User: The target is the Arf-GAP domain of human stromal membrane-associated protein 1: QLILSKLLREEDNKYCADCEAKGPRWASWNIGVFICIRCAGIHRNLGVHISRVKSVNLDQWTAEQIQCMQDMGNTKARLLYEANLPENFRRPQTDQAVEFFIRDKYEKKKYYDKNAIAI
The starting binder is this nanobody: EVQLVESGGGLVQPGGSLRLSCAASGFSLNGPVYIGWVRRAPGKGEELVARIAPALGVTYYADSVKGRFTISADISKNTAYLQMNSLRVEDTAVYYCARVSVGGPGLPPSTIWGQGTLVTVSS

The two are predicted to dock like this:
Amino acid sequence: QLILSKLLREEDNKYCADCEAKGPRWASWNIGVFICIRCAGIHRNLGVHISRVKSVNLDQWTAEQIQCMQDMGNTKARLLYEANLPENFRRPQTDQAVEFFIRDKYEKKKYYDKNAIAI
Amino acid sequence: EVQLVESGGGLVQPGGSLRLSCAASGFSLNGPVYIGWVRRAPGKGEELVARIAPALGVTYYADSVKGRFTISADISKNTAYLQMNSLRVEDTAVYYCARVSVGGPGLPPSTIWGQGTLVTVSS
Repeated sequence: QLILSKLLREEDNKYCADCEAKGPRWASWNIGVFICIRCAGIHRNLGVHISRVKSVNLDQWTAEQIQCMQDMGNTKARLLYEANLPENFRRPQTDQAVEFFIRDKYEKKKYYDKNAIAI
Repeated sequence: EVQLVESGGGLVQPGGSLRLSCAASGFSLNGPVYIGWVRRAPGKGEELVARIAPALGVTYYADSVKGRFTISADISKNTAYLQMNSLRVEDTAVYYCARVSVGGPGLPPSTIWGQGTLVTVSS
């Protein structure tokens, strides 16, 4: 609880990893991102093999789950999952556009850094 | 002001070594950025030589330089380095340090370039 509160004070974690809405209070703990309630709902629909969603304030967290959030966070996740966003990309804001973006990002890994691989 | 200041270029014989430096100011190498070198030889296009995401600790190398070049970053000095060993005549080029930001909340992705450093490999 205290660790998660400290993490949320980091600049990039103050905004939803997907739609950039201010003040995310949900997380995908296996991906390691803080997200808003709307995006959390979309993540839940992806399935637990892709995204495992928890409320920061309302759920209980294991040490392993907290460690996942400490190891990643929204800054590193942006480097990893949004490495190849198109030129002139605009962050989606409507429910449908956000849903497509989230599926492209995490289900299809369309923008993923193959640099864990190359480029 | 965001700046990249490059140094370390020069003339070297085949088989020699050089170390390029890229000192960053106005942003942190521990942020959502990649930093690396692109080279341009006379009459040729640009080639991404190497890059590093210091926050993630991941690197990339062009096939042409794998095993000979090593990229690294010193976060405390906010500086990236390209160690170039076993240099060949075909490595002759102007080497540009570049920082690619993947963006942040309300900030679009962007690229900043250094001034370029000439590396000449000849007998």
Where is the site?

Reply: It includes helical target residues D12, T75, K76 and R78 to L80, plus loop residues Y15, E20, E82 to E87 and most of the tail from D113 to I119. Numbering is sequential along each chain, without an antibody scheme. The structures are computed rather than measured, so every binding effect is a prediction. The starting nanobody has no reliable pose.

User: The first step makes P32M and Y34I in CDR1 and L56I in CDR2, with no established contacts to go on. These replacements would impair recognition of the target. True?

Reply: True, recognition is predicted to suffer. There is still no dependable pose, so contacts cannot explain why. The starting design stays.

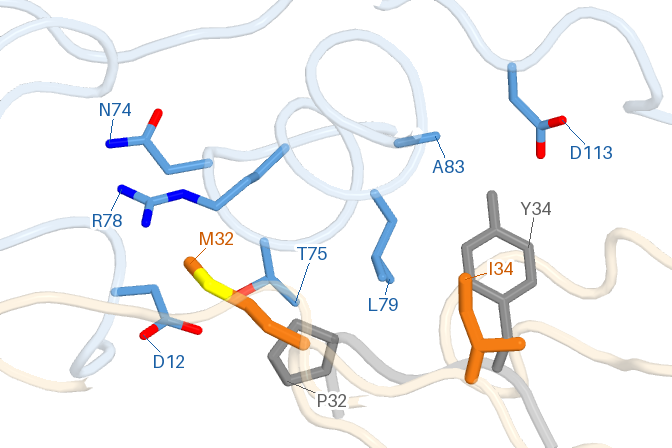
P32M and Y34I are shown with old side chains gray, new ones orange, and target residues, including T75, L79 and D113, blue. These views use one predicted model apiece and draw its polar contacts as dashes; some don't hold up in repeat predictions, and the text doesn't count them.

User: Say what Y34R, with P109V in CDR3, does to the starting design's interaction with the target.

Reply: The pair tightens the predicted interaction, and both carry forward. A defined pose appears: R34 forms a salt bridge with target D113 and a hydrogen bond to the target's L79 backbone, while V109 grazes target L85, P86 and E87. The charge pairing plausibly anchors the binder, though this step does not separate the replacements.

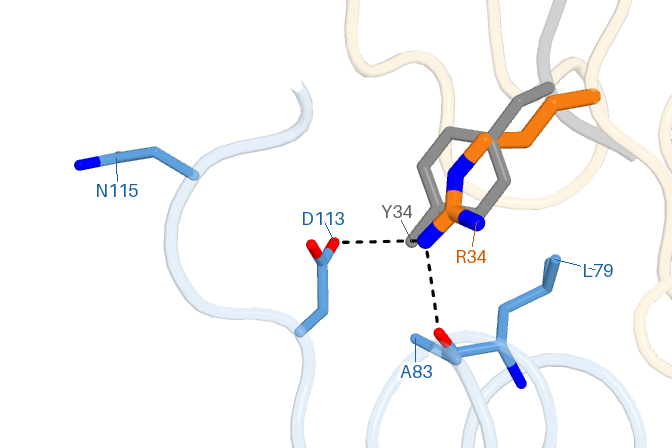
Y34R is shown with target L79, A83 and D113.

User: In CDR3, V100 rests against target I119. Would V100R make the binder better?

Reply: Probably, yes, and it joins the best design so far. R100 keeps the I119 contact and hydrogen-bonds to the target backbone at A83 and L85. Arginine likely suits this spot because its stem can pack while its tip reaches carbonyl oxygens. Binder T111 also gains hydrogen bonds to target E87, and binder P32 settles against target T75.

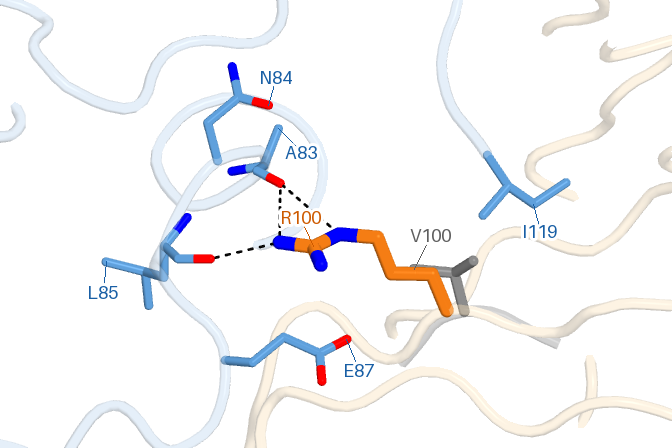
V100R is shown with target A83, L85 and I119.

User: V33 in CDR1 only brushes target L79. V33I would impair recognition. True?

Reply: Not true; predicted recognition stays about steady, and the replacement is not kept. I33 touches L79 just as lightly, so the extra carbon seems to add little. Binder T111 loses its backbone hydrogen bond to target E87 at no evident cost.

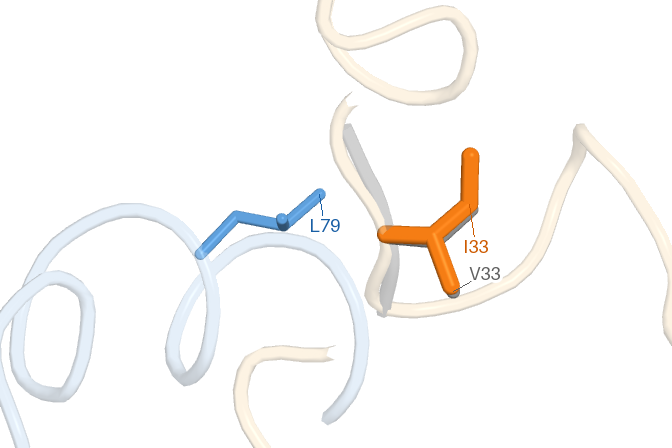
V33I is shown with target L79.

User: Binder P32 lies against target T75 and R78, and V33 skims target L79. Say what P32T with V33M does to the interaction.

Reply: Nothing notable; the modelled interaction holds, and neither is kept. T32 lightly touches target D12, T75 and L79, and M33 still only skims L79. Binder R34 gains contacts with target A83, N84 and A118, while binder R51 and L56 lose their packing on target I119 and L80, respectively. The gains and losses may cancel.

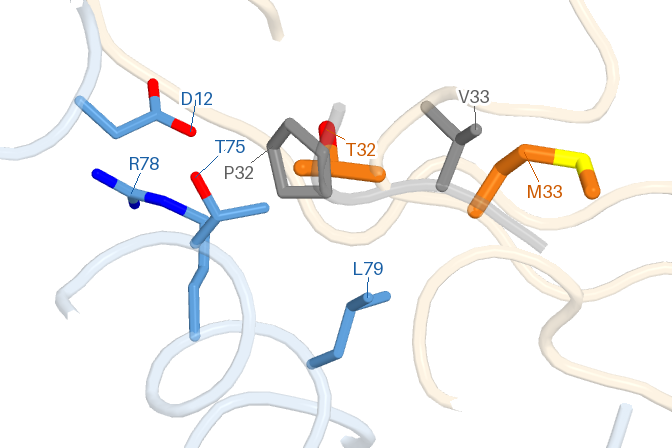
P32T and V33M are shown with target D12, T75, R78 and L79.

User: Binder L56 nestles against target K76, L79 and L80. In CDR3, G103 grazes target R78 and T111 hydrogen-bonds to target E87. Would L56E, G103E and T111E make the binder better?

Reply: Probably not; it looks far worse and loses its defined pose, so all are dropped. A charge against the target's leucines, or repulsion from its E87, could be responsible, but no single replacement can be blamed.

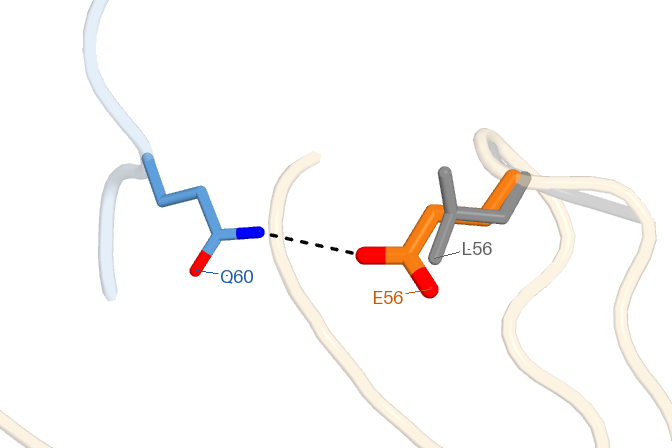
L56E is shown with target Q60, with the old binder laid onto the new pose.

User: Binder V33 brushes target L79, while V58 in CDR2 and S101 in CDR3 make no lasting contact. V33I, V58L and S101Y would impair recognition. True?

Reply: Not true; recognition is predicted to improve, and all three carry forward. L58 reaches target D113, I33 still brushes L79, and Y101 finds no steady partner. Binder R34 and R51 gain hydrogen bonds to the D113 backbone, and R34 to target N84, although binder V109 loses contacts with target L85 and N88. Since V33I alone changes little, the longer leucine is a plausible contributor, but an indirect effect of Y101 remains possible.

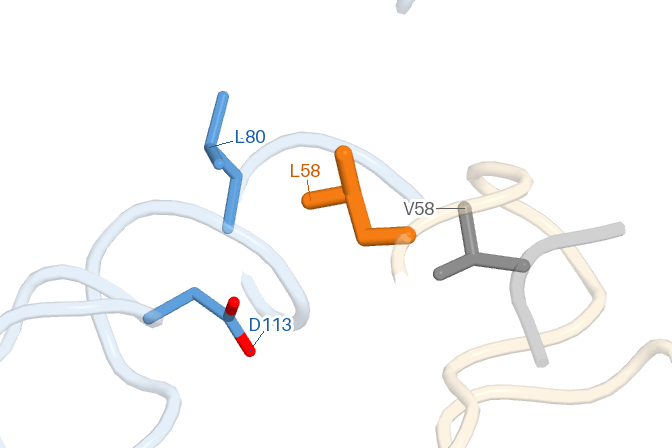
V58L is shown with target L80 and D113.

User: Binder R34 now pairs with target D113 and hydrogen-bonds to N84 and the tail backbone. Binder R100 holds target A83, L85 and I119. Say what R34I with R100K does to the interaction.

Reply: It greatly loosens the predicted interaction, leaving no trustworthy pose, so both arginines stay. Isoleucine cannot form a salt bridge, and lysine lacks arginine's broad array of hydrogen-bond donors. Either loss could matter.

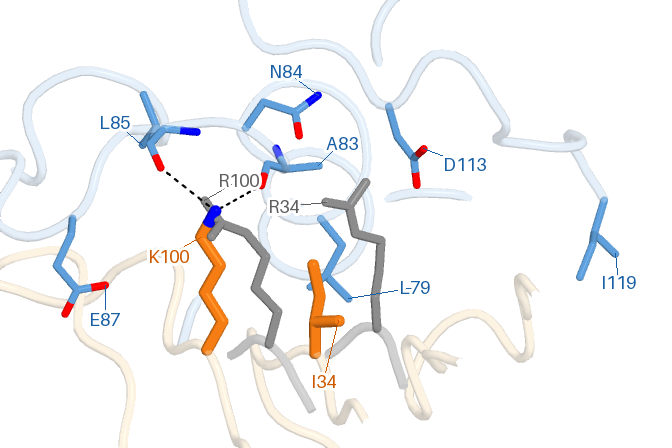
R34I and R100K are shown with target A83, N84, L85, D113 and I119.

User: Would R34Y alone, restoring tyrosine where arginine meets target N84 and D113, make the binder better?

Reply: Probably not; it looks worse, and R34 stays. Y34 sits against target L79, A83 and D113, hydrogen-bonding to D113 and the L79 backbone. However, the salt bridge is gone, and binder L48 and R51 lose some of their hold on the target's tail. Positive charge seems to suit this spot better than a neutral ring.

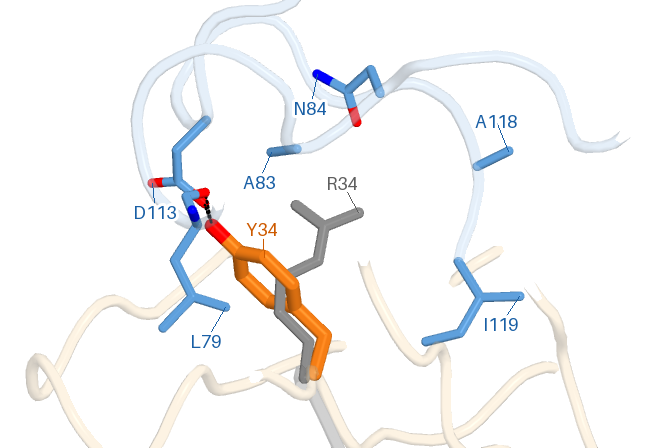
R34Y is shown with target L79, A83, N84 and D113.

User: Binder R34 pairs with target D113, L56 covers target K76, L79 and L80, and S110 in CDR3 grazes target E87. R34Y, L56I and S110T would impair recognition. True?

Reply: True, predicted recognition is badly impaired, and none is kept. Y34 again lacks the salt bridge, I56 no longer reaches target L80, and T110 only brushes target E87 and N88. The drop exceeds that of R34Y alone, perhaps because isoleucine's earlier branching fits poorly, though S110T may contribute.

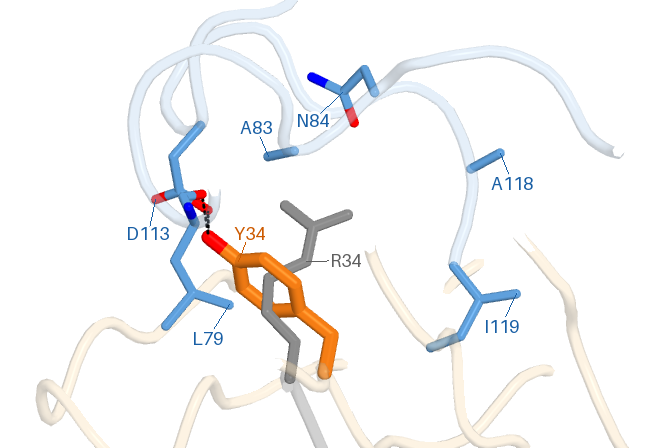
R34Y is shown with target L79, D113 and I119.

User: R51 in CDR2 forms a salt bridge with target D113, hydrogen-bonds to the backbone of D113, A116 and A118, and leans on I119. Binder L56 and R100 have the contacts already described. Would R51I, L56D and R100Y make the binder better?

Reply: Probably not; it looks far worse, with no reliable pose, and the best design so far stands. The step removes arginines that grip the target backbone and puts a carboxylate at a hydrophobic patch. Each is a plausible cause.

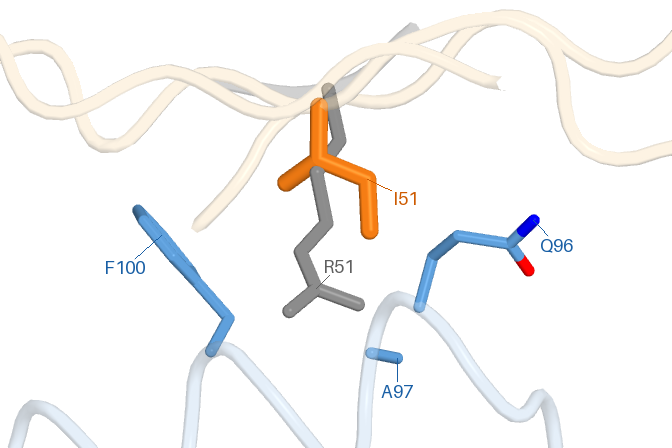
R51I is shown with target Q96, A97 and F100, with the old binder laid onto the new pose.

User: In CDR3, V102 sits against target R78, L79 and A83, and T111 hydrogen-bonds to target E87. Say what V102F with T111Y does to the interaction.

Reply: It loosens the computed interaction a great deal, so both are dropped. F102 adds target E82 to valine's contacts, while Y111 lies against E87 without the hydrogen bonds. Binder R34 also loses hydrogen bonds to target N84 and the D113 backbone. One or both rings may shift the binder, trading polar bonds for less useful packing.

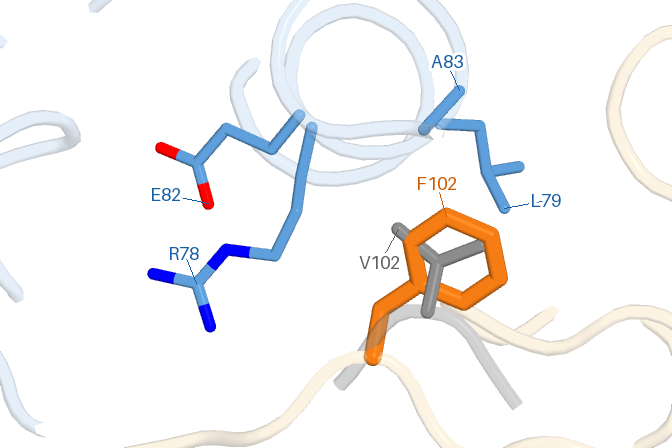
V102F is shown with target R78, L79, E82 and A83.

User: P105 in CDR3 rests on target D12 and Y15, and binder R34 pairs with target D113. R34Y with P105G would impair recognition. True?

Reply: True, recognition is expected to fall sharply, and neither is kept. Y34 hydrogen-bonds to D113 without a salt bridge, and G105 swaps proline's packing for a backbone hydrogen bond to target E20. This fares worse than R34Y alone, suggesting that proline's packing or stiffness helps, at least alongside Y34.

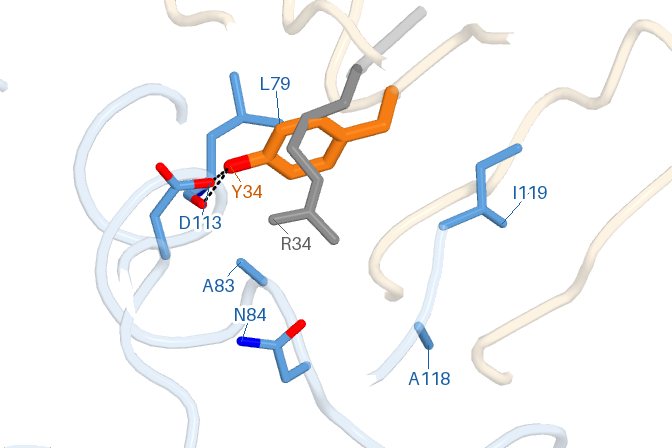
R34Y is shown with target L79, A83 and D113.

User: In CDR1, G31 skims target L79, and P32 now only skims target T75 and L79. Would G31S with P32G make the binder better?

Reply: Probably, yes, and both carry forward. S31 and G32 make the same faint contacts, which do not explain the predicted gain. Binder R34 adds a hydrogen bond to the target's A118 backbone, so altered loop flexibility may help position it.

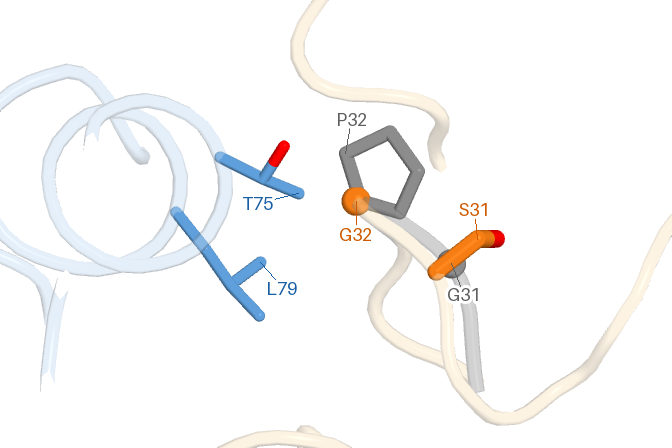
G31S and P32G are shown with target T75 and L79.

User: Which design is best overall?

Reply: It carries G31S, P32G, V33I, Y34R, V58L, V100R, S101Y and P109V. It has a confidently modelled interface and is predicted to be far better than the start: EVQLVESGGGLVQPGGSLRLSCAASGFSLNSGIRIGWVRRAPGKGEELVARIAPALGLTYYADSVKGRFTISADISKNTAYLQMNSLRVEDTAVYYCARRYVGGPGLPVSTIWGQGTLVTVSS

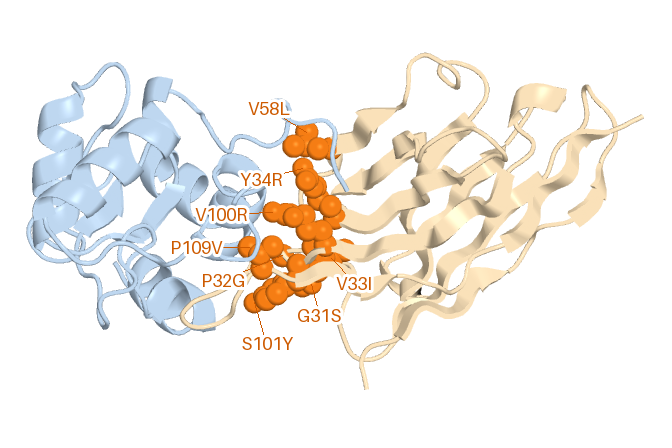
The final complex is shown with the target pale blue, the binder pale orange, and side chains that differ from the start as orange spheres.

User: What does this target want from a binder?

Reply: The predictions favor arginine at binder position 34, facing target D113 and N84, and at 100, reaching the target's A83 and L85 backbone. Single replacements support both. Binder R51 also grips the tail, though it is only changed in combination.

Around these, the models favor nonpolar packing: binder L56 and V102 around target L79, L58 against target D113, and P105 on target D12 and Y15. Binder A53 also meets L79, and L48, Y60 and A98 cover the target's tail, but these four are never varied. Binder T111 offers target E87 a small hydrogen-bonding partner.

The predictions argue against removing the arginines and, from combined replacements only, against acidic residues at binder positions 56, 103 and 111, bulky rings at 102 and 111, and glycine at 105.